# Editing a nanobody against ribosomal protein L26

The target is a putative eukaryotic L26, a protein of the large (60S) ribosomal subunit. The site is a lysine-rich surface formed by helices and neighboring loops.

Target sequence: MKFNKQKSSSRRKMRKAHFTAPAGLRRKIMSSKLSKELRLKYKTRSLPVRKDDEVLICRGHNHGREGKVVKINRKRYKIYVERVTREKVNGESTFIGIHPSNVVLTKLKVDKNRKKILDRKAAKEN

Starting nanobody: QVQLVETGGGLVQPGGSLRLSCTASGFSEDDEYYTWYRQAPGKQRELVAVIRPDYGRTNYTDSVRGRFTISRDNTKNMVYLQMNSLKPEDTAVYYCNVDDSESWGQGTQVTVSS

In silico complex, binder last:
């Protein structure tokens, strides 16, 4: 009842210490593929997912569902999509965490800074 | 207020040509993406052509590549779609858009039939 906890806790602490990736690398891991229309439009294959982007879930239990990204957790490598939830035991709904590799970007939230990024990425492919 | 006006549509025989025009107002001109979309009855809207702000680079959907040319005249704030070698499958209402604006014009009807 008492002895194996310390070994498990130590292993978990060591794993956390090894996952101290720089913020820039974590942003790349948080990238998703663009839809066919967006690839034609922006001439790039992938982009870091942002809040207010729209996505289609293409893998896993929620395959086929679409929605706007409402929250991003970069420490856990998860995005949360509007209306993609599950019911807790107490009856409350909670968002299901989705890994960016399991979604396709279908509409981008574009501001001035993101246009600059898109233009730079498009220039590399030419 | 964003306004988009498409003109130049009409009836043409297969193999013919048309030039569509788009006037956009209420936008800054130098860093905008301009796009042409089309929608046939009962089908989803599809992207046809794009002209990007970086050196006026363009791209096209595969079904029109080599036949359609998108261009921009900054002095007149006009965007064009030159459509050559038209086919019946090009029949649709054509819309332009700027920077994925939520505002849409009424579009211009292109009909290709013998």
């Amino acid at each position: 009842m008492k002895f194996n906890k310390q070994k498990s806790s130590s292993r978990r602490k060591m794993r956390k210490a090894h996952f101290t990736a720089p913020a820039g690398l974590r942003r790349k891991i948080m990238s998703s593929k663009l839809s066919k229309e967006l690839r034609l439009k922006y001439k790039t294959r992938s982009l870091p997912v942002r809040k207010d982007d729209e996505v289609l879930i293409c893998r896993g239990h929620n395959h086929g569902r679409e929605g706007k990204v409402v929250k991003i957790n970069r420490k856990r490598y998860k995005i949360y999509v509007e209306r993609v939830t599950r019911e807790k035991v107490n009856g409350e709904s909670t968002f299901i965490g989705i890994h960016p590799s399991n979604v396709v970007l279908t509409k981008l939230k574009v501001d001035k800074n993101r246009k600059k990024i898109l233009d730079r990425k498009a220039a590399k492919e030419n | 207020q964003v306004q988009l006006v498409e003109t130049g549509g009409g009836l043409v025989q297969p193999g013919g040509s048309l030039r569509l025009s788009c006037t956009a107002s209420g936008f800054s001109e130098d860093d905008e993406y301009y796009t042409w979309y089309r929608q046939a009855p009962g089908k989803q809207r599809e992207l046809v052509a794009v002209i990007r702000p970086d050196y006026g680079r363009t791209n096209y959907t595969d079904s029109v590549r080599g036949r359609f040319t998108i261009s921009r005249d900054n002095t007149k704030n006009m965007v064009y779609l030159q459509m050559n070698s038209l086919k019946p499958e090009d029949t649709a209402v054509y819309y332009c858009n700027v920077d994925d604006s939520e505002s849409w014009g009424q579009g211009t009807q292109v009909t290709v039939s013998s």

Every structure and outcome here is computed, and none is measured. Numbering runs sequentially along each chain rather than following an antibody scheme. Each candidate is built from the best design so far, called the reference, and compared with it.

## Tyr33Trp/Asp54Gly

The way I see it, Tyr33Trp/Asp54Gly is a non-event for predicted binding. In CDR1, Tyr33 rests against target Tyr42 and Lys115 and hydrogen-bonds to target Asp119. Tryptophan keeps target Tyr42 and reaches Leu118, but drops the other contacts. In CDR2, glycine removes a negative charge near target Asp119, which may compensate. Neither edit is kept.

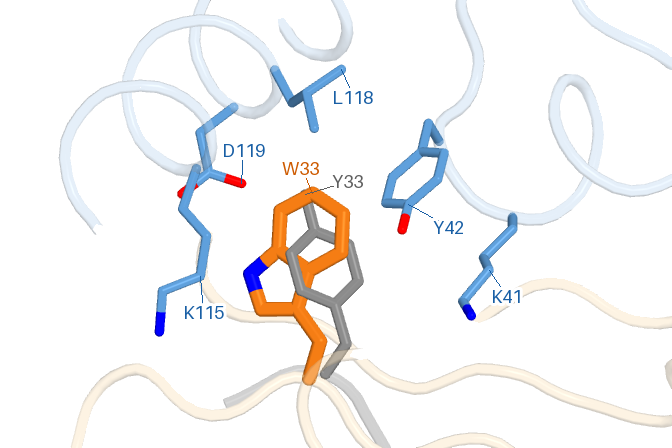
Tyr33Trp is shown with the old side chain gray, the new one orange, and target residues including Tyr42, Leu118 and Asp119 blue. The close-ups each come from a single predicted structure, whose polar contacts are dashed; the text counts only contacts that most of the models share.

## Arg52Phe/Arg57Pro

For this binder, Arg52Phe/Arg57Pro is predicted to hinder binding. In CDR2, Arg52 lies against target Lys43, while Arg57 grazes the target's C-terminal end. The candidate cannot be placed reliably, so contacts cannot tell us which edit is responsible.

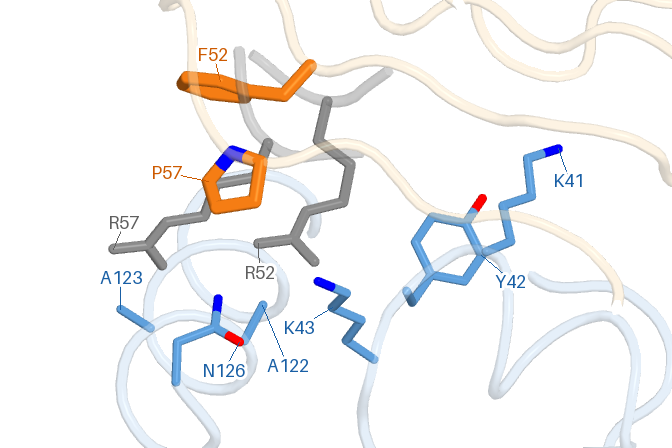
Arg52Phe/Arg57Pro is overlaid on the reference pose beside target Tyr42, Lys43 and Ala122.

## Glu32Leu/Tyr55Arg

Here's my read on Glu32Leu/Tyr55Arg: probably a gain in modelled affinity. Neither original residue has a stable contact. Afterward, Leu32 in CDR1 only brushes target Lys115, and Arg55 in CDR2 stays unengaged. Binder Asp54 no longer sits near target Asp119, possibly easing repulsion, but binder Asp31 loses its salt bridge to target Lys115. The contacts explain little, and neither edit can take sole credit. This candidate becomes the reference.

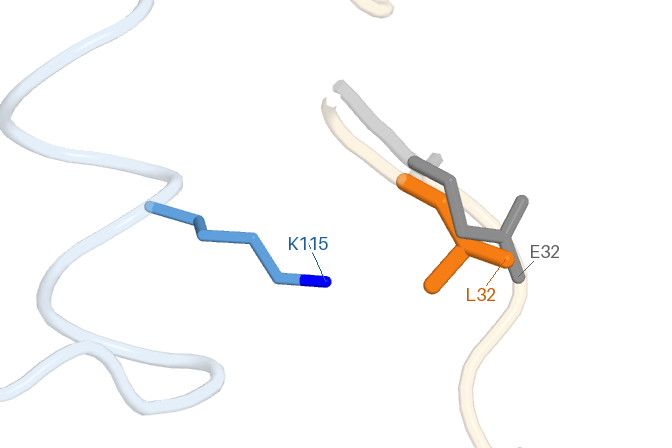
Glu32Leu appears beside target Lys115.

## Asp31Glu/Tyr33Asp

It seems that Asp31Glu/Tyr33Asp, placed in the reference, is unfavorable to predicted binding. Glu31 preserves the backbone hydrogen bond to target Lys115. Asp33, however, loses tyrosine's packing and its bond to target Asp119, which makes the missing ring my main suspect.

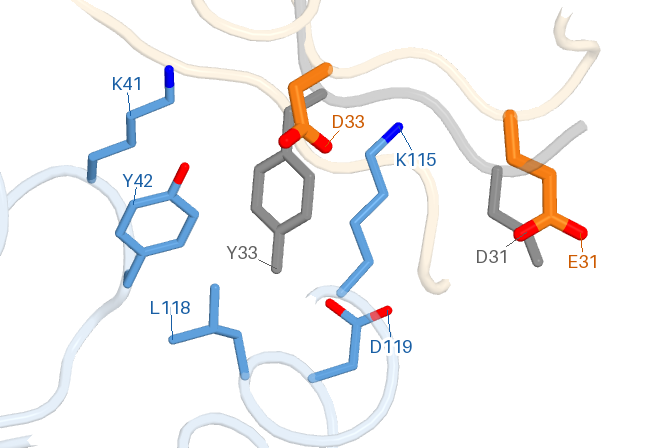
Asp31Glu/Tyr33Asp is drawn with target Tyr42, Lys115 and Asp119.

## Tyr33Trp/Arg52Gln

Binding after Tyr33Trp/Arg52Gln is predicted to be weaker. Trp33 covers target Tyr42, Lys115 and Leu118 but lacks the hydrogen bond to Asp119. Gln52 removes a positive charge beside target Lys43, yet makes only glancing contacts itself. Relieving repulsion apparently isn't enough in this pair.

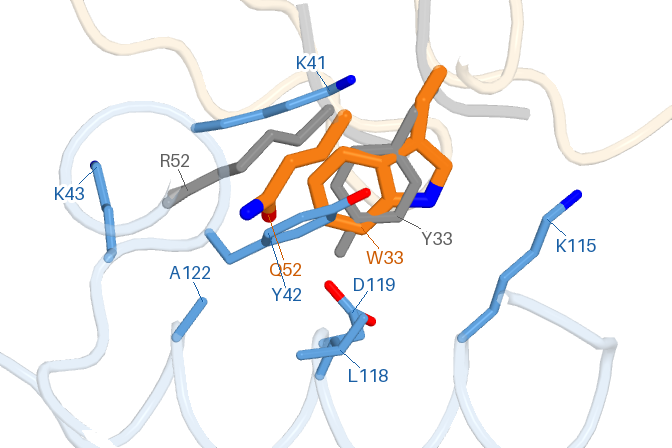
Tyr33Trp/Arg52Gln appears with target Tyr42, Lys43, Lys115 and Leu118.

## Asp99Gln

As I see it, Asp99Gln leaves computed binding about where it was. In CDR3, Asp99 forms a salt bridge with target Lys115, whereas glutamine merely skims it. Framework Tyr37 gains a hydrogen bond to target Glu37, so the bridge may be either dispensable or compensated. The reference keeps aspartate.

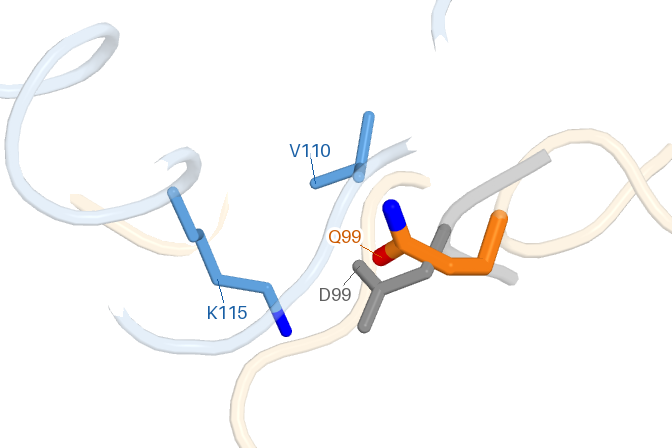
Asp99Gln is shown with target Val110 and Lys115.

## Asp31Ile/Asp100Gln

For this nanobody, Asp31Ile/Asp100Gln hinders modelled binding. Position 31 loses its backbone bond to target Lys115. In CDR3, position 100 gives up a salt bridge to target Lys41 and a hydrogen bond to target Tyr42. Binder Tyr33 also loses contacts, so the damage is spread across both loops.

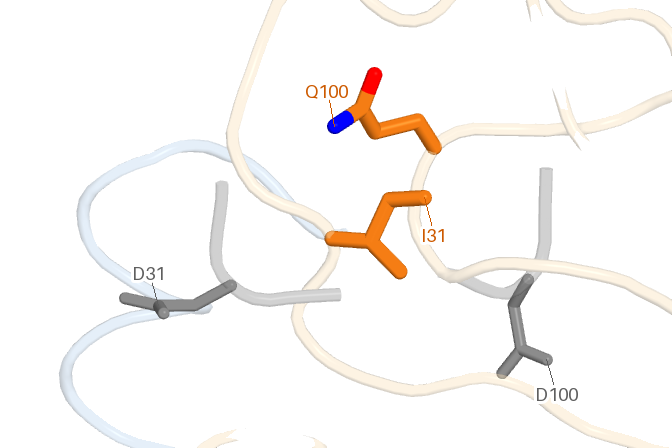
Asp31Ile/Asp100Gln is shown with the old binder overlaid on the new pose.

## Arg52Lys/Asp54Gly

My read on Arg52Lys/Asp54Gly: probably a large loss in predicted affinity. In the reference, Arg52 leans on target Lys43 and Asp54 hardly reaches target Ala123. No dependable binding arrangement emerges for the candidate, leaving the cause open.

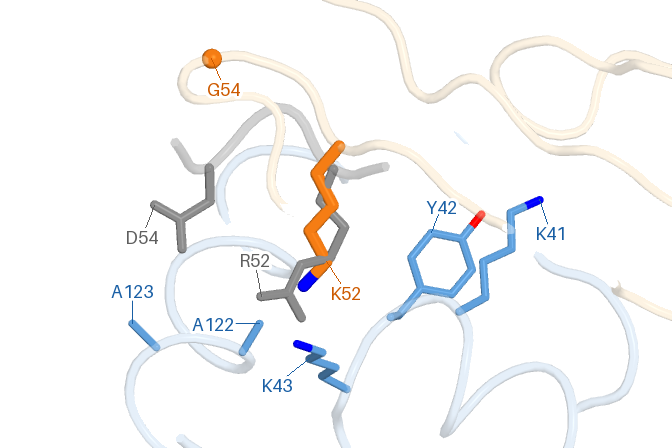
Arg52Lys/Asp54Gly is drawn with target Tyr42, Lys43 and Ala123.

## Tyr33Asn

Placed in the reference, Tyr33Asn seems highly unfavorable to computed binding. The candidate has no trustworthy pose. Asparagine can hydrogen-bond, but I infer that it lacks the reach and aromatic surface to span target Tyr42, Lys115 and Asp119 as tyrosine does.

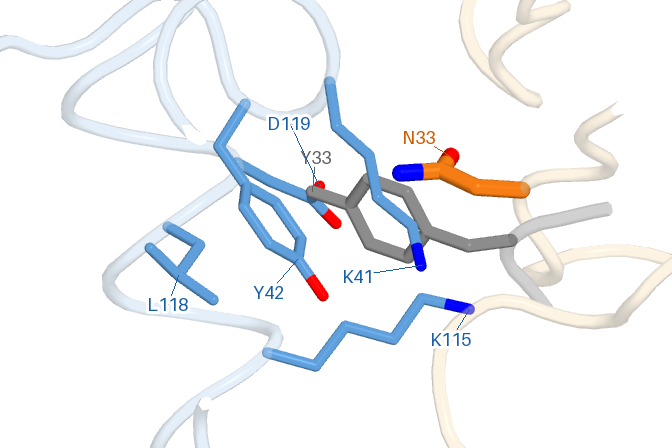
Tyr33Asn appears with target Tyr42, Lys115 and Asp119.

## Asp31Trp/Thr35Glu

Binding after Asp31Trp/Thr35Glu is expected to be about the same. Trp31 retains the backbone bond and adds packing and a hydrogen bond with target Asp119. In CDR1, Glu35 keeps threonine's contact with target Lys41 and adds a salt bridge. Binder Asp100 meanwhile loses its packing against target Lys41 and its bond to Tyr42, perhaps cancelling those gains. Neither edit carries forward.

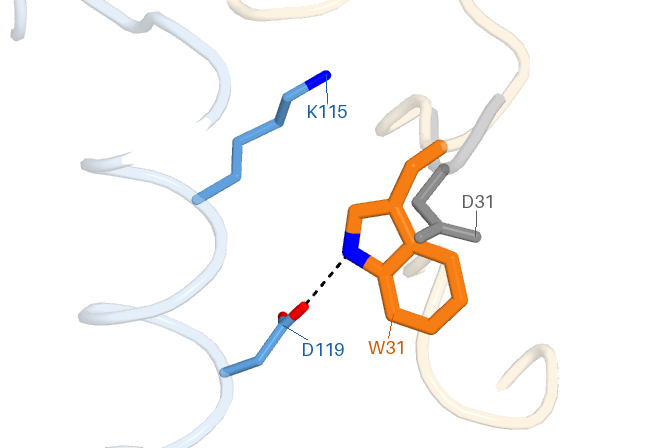
Asp31Trp is shown beside target Lys115 and Asp119.

## Arg52Lys

The way I see it, Arg52Lys is a loss for predicted binding. Lysine keeps the charge but trades arginine's packing against target Lys43 for faint contacts. Binder Glu29 also loses its salt bridge to target Lys115. Side-chain shape seems to matter here, since arginine's flat guanidinium offers a surface that lysine lacks.

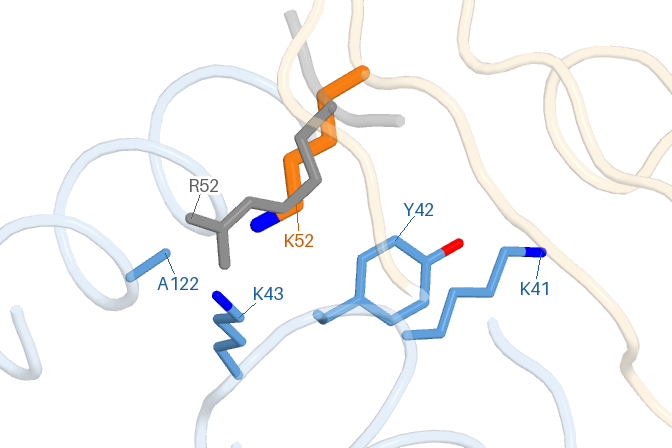
Arg52Lys is drawn with target Lys41, Tyr42 and Lys43.

## Tyr33Ala/Asp99Tyr

For this binder, Tyr33Ala/Asp99Tyr is predicted to hinder binding severely. The edits remove both the ring and the acid that met target Lys115 from these positions, and the resulting pose is uncertain. Given Tyr33Asn, I suspect the alanine, though this pair doesn't isolate it.

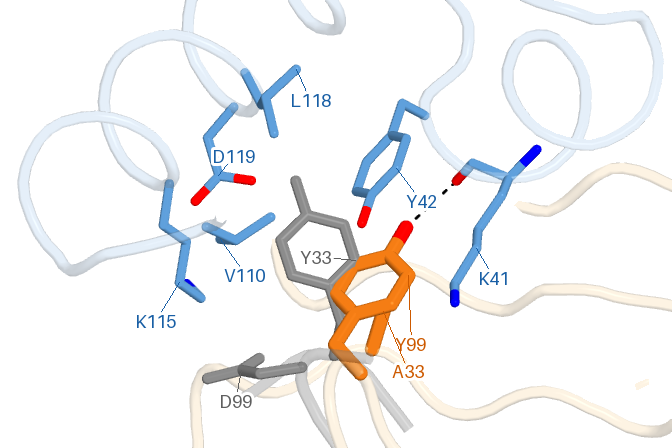
Tyr33Ala/Asp99Tyr appears with target Tyr42, Val110 and Lys115.

## Arg52Phe

Here's my read on Arg52Phe: probably a large gain in computed affinity. Arginine held a positive charge beside target Lys43, whereas neutral phenylalanine settles against target Tyr42. Binder Tyr33 now reaches target Val110, Thr35 hydrogen-bonds to target Lys41, and the Leu47 backbone bonds to target Glu37, although Asn59 loses its bond to target Leu40.

Aromatic packing plus reduced repulsion is the likely explanation. The earlier Arg52Phe/Arg57Pro loss now points toward the proline, though the background also differed. This candidate becomes the reference.

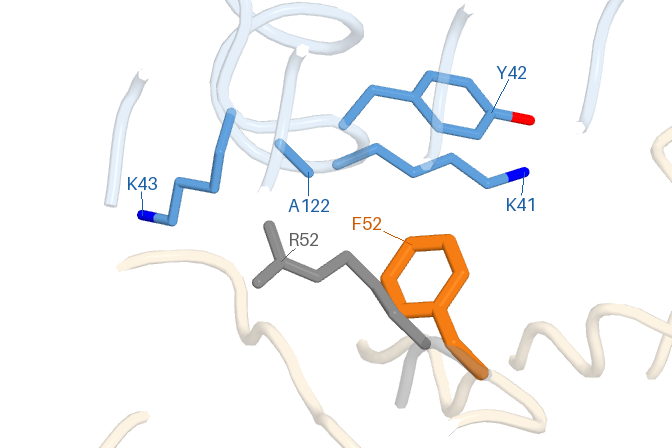
Arg52Phe is shown with target Lys41, Tyr42 and Lys43.

## Asp31Tyr

It seems that Asp31Tyr, in this reference, is strongly unfavorable to predicted binding. Tyr31 keeps the backbone bond, lies along target Lys115 and Lys116, and hydrogen-bonds to target Asp119. But binder Tyr33 loses target Asp119 and Val110, and Thr35 loses its bond to target Lys41. The new ring may gain its contacts by displacing more valuable ones.

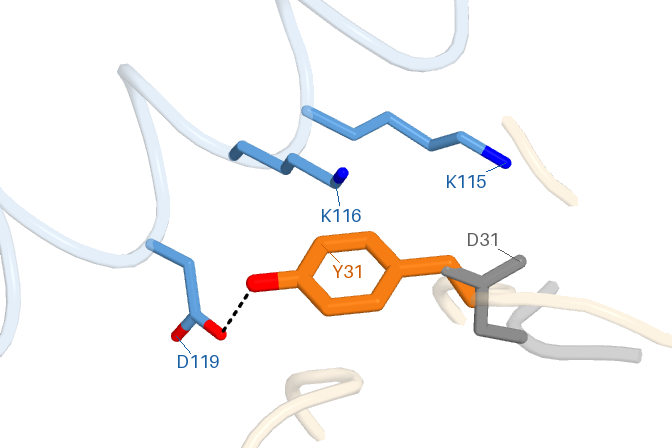
Asp31Tyr is drawn with target Lys115, Lys116 and Asp119.

## Ser101Asn

Modelled binding after Ser101Asn is much weaker. In CDR3, Ser101 only grazes target Lys107, and asparagine finds no lasting partner. Binder Asp99 and Asp100 both lose their packing against target Val110. That suggests a loop shift, but the contacts hardly explain so large a drop.

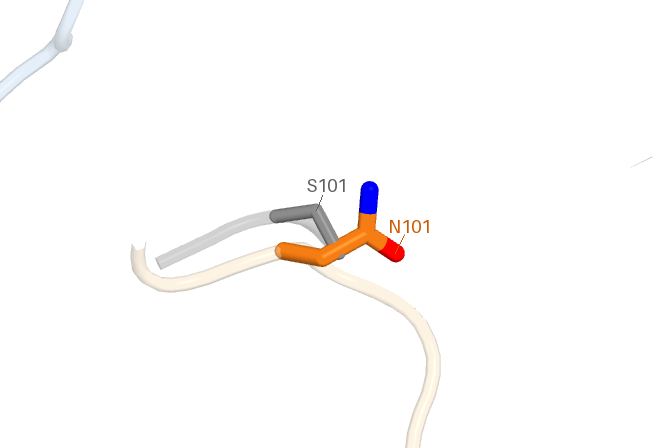
Ser101Asn is shown with no target residue close enough to draw.

## Asp31Tyr/Ser101Tyr

To my eye, Asp31Tyr/Ser101Tyr is a large loss for predicted binding. Tyr101 gives up serine's light contact, while Tyr31 spreads over target Lys112, Lys115 and Lys116. Binder Tyr33 and Thr35 suffer the same losses as with Asp31Tyr alone, so the effect of Ser101Tyr remains unclear.

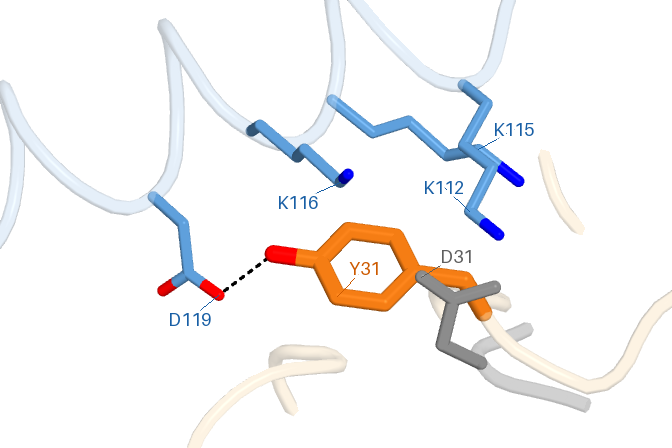
Asp31Tyr appears with target Lys112, Lys115, Lys116 and Asp119.

## Asp31Tyr/Tyr33Phe

For this binder, Asp31Tyr/Tyr33Phe greatly hinders computed binding. Tyr31 again bonds to target Asp119. Phe33 still sits against target Tyr42 and Lys115, but loses target Val110 and tyrosine's hydrogen bonds. Removing a potentially competing hydroxyl therefore doesn't rescue Asp31Tyr.

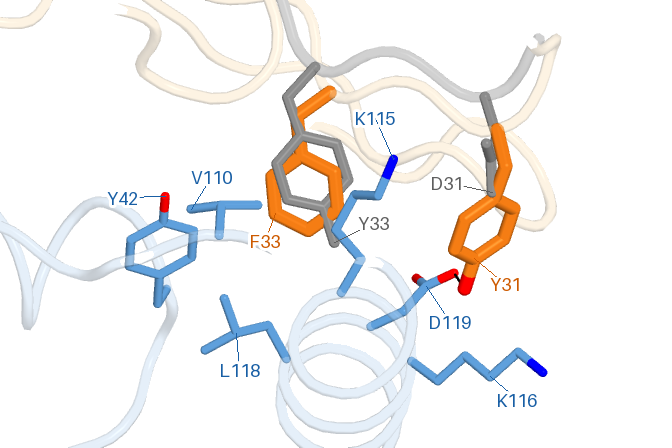
Asp31Tyr/Tyr33Phe is shown with target Tyr42, Val110, Lys115 and Asp119.

## What the predictions favor

The best design is Glu32Leu/Tyr55Arg/Arg52Phe. It is predicted to bind far better than the start, with moderate confidence in its interface.

Final sequence: QVQLVETGGGLVQPGGSLRLSCTASGFSEDDLYYTWYRQAPGKQRELVAVIFPDRGRTNYTDSVRGRFTISRDNTKNMVYLQMNSLKPEDTAVYYCNVDDSESWGQGTQVTVSS

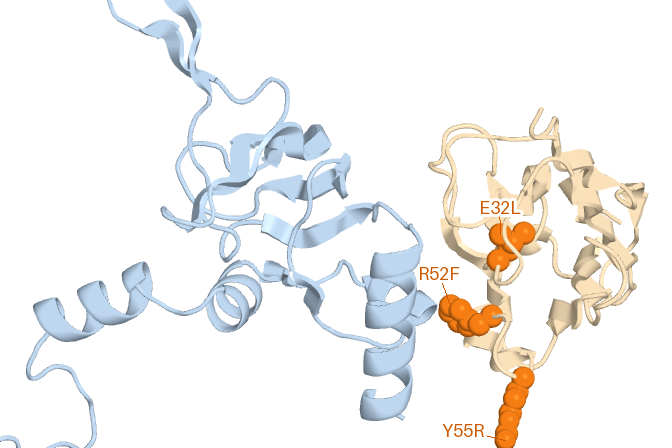
The final complex shows the target in pale blue and the binder in pale orange, with changed side chains as orange spheres.

The predictions favor aromatic binder residues around target Tyr42: phenylalanine at 52, and tyrosine at 33, whose hydroxyl can also reach target Asp119. Target Lys41 is held by binder Thr35, Tyr37, Leu47, Val50 and Asp100, which combine nonpolar packing with polar partners for its charge. Target Lys115 meets binder Glu29, Asp99 and the Asp31 backbone, although glutamine is tolerated at 99 in an earlier reference.

They also favor keeping binder Leu32 with Arg55, and leaving Ser101 alone. They disfavor small side chains at 33, lysine at 52, tyrosine at 31 and possibly proline at 57. Against this target, be wary of new contacts that come at the expense of binder Tyr33 or the grip on target Lys41.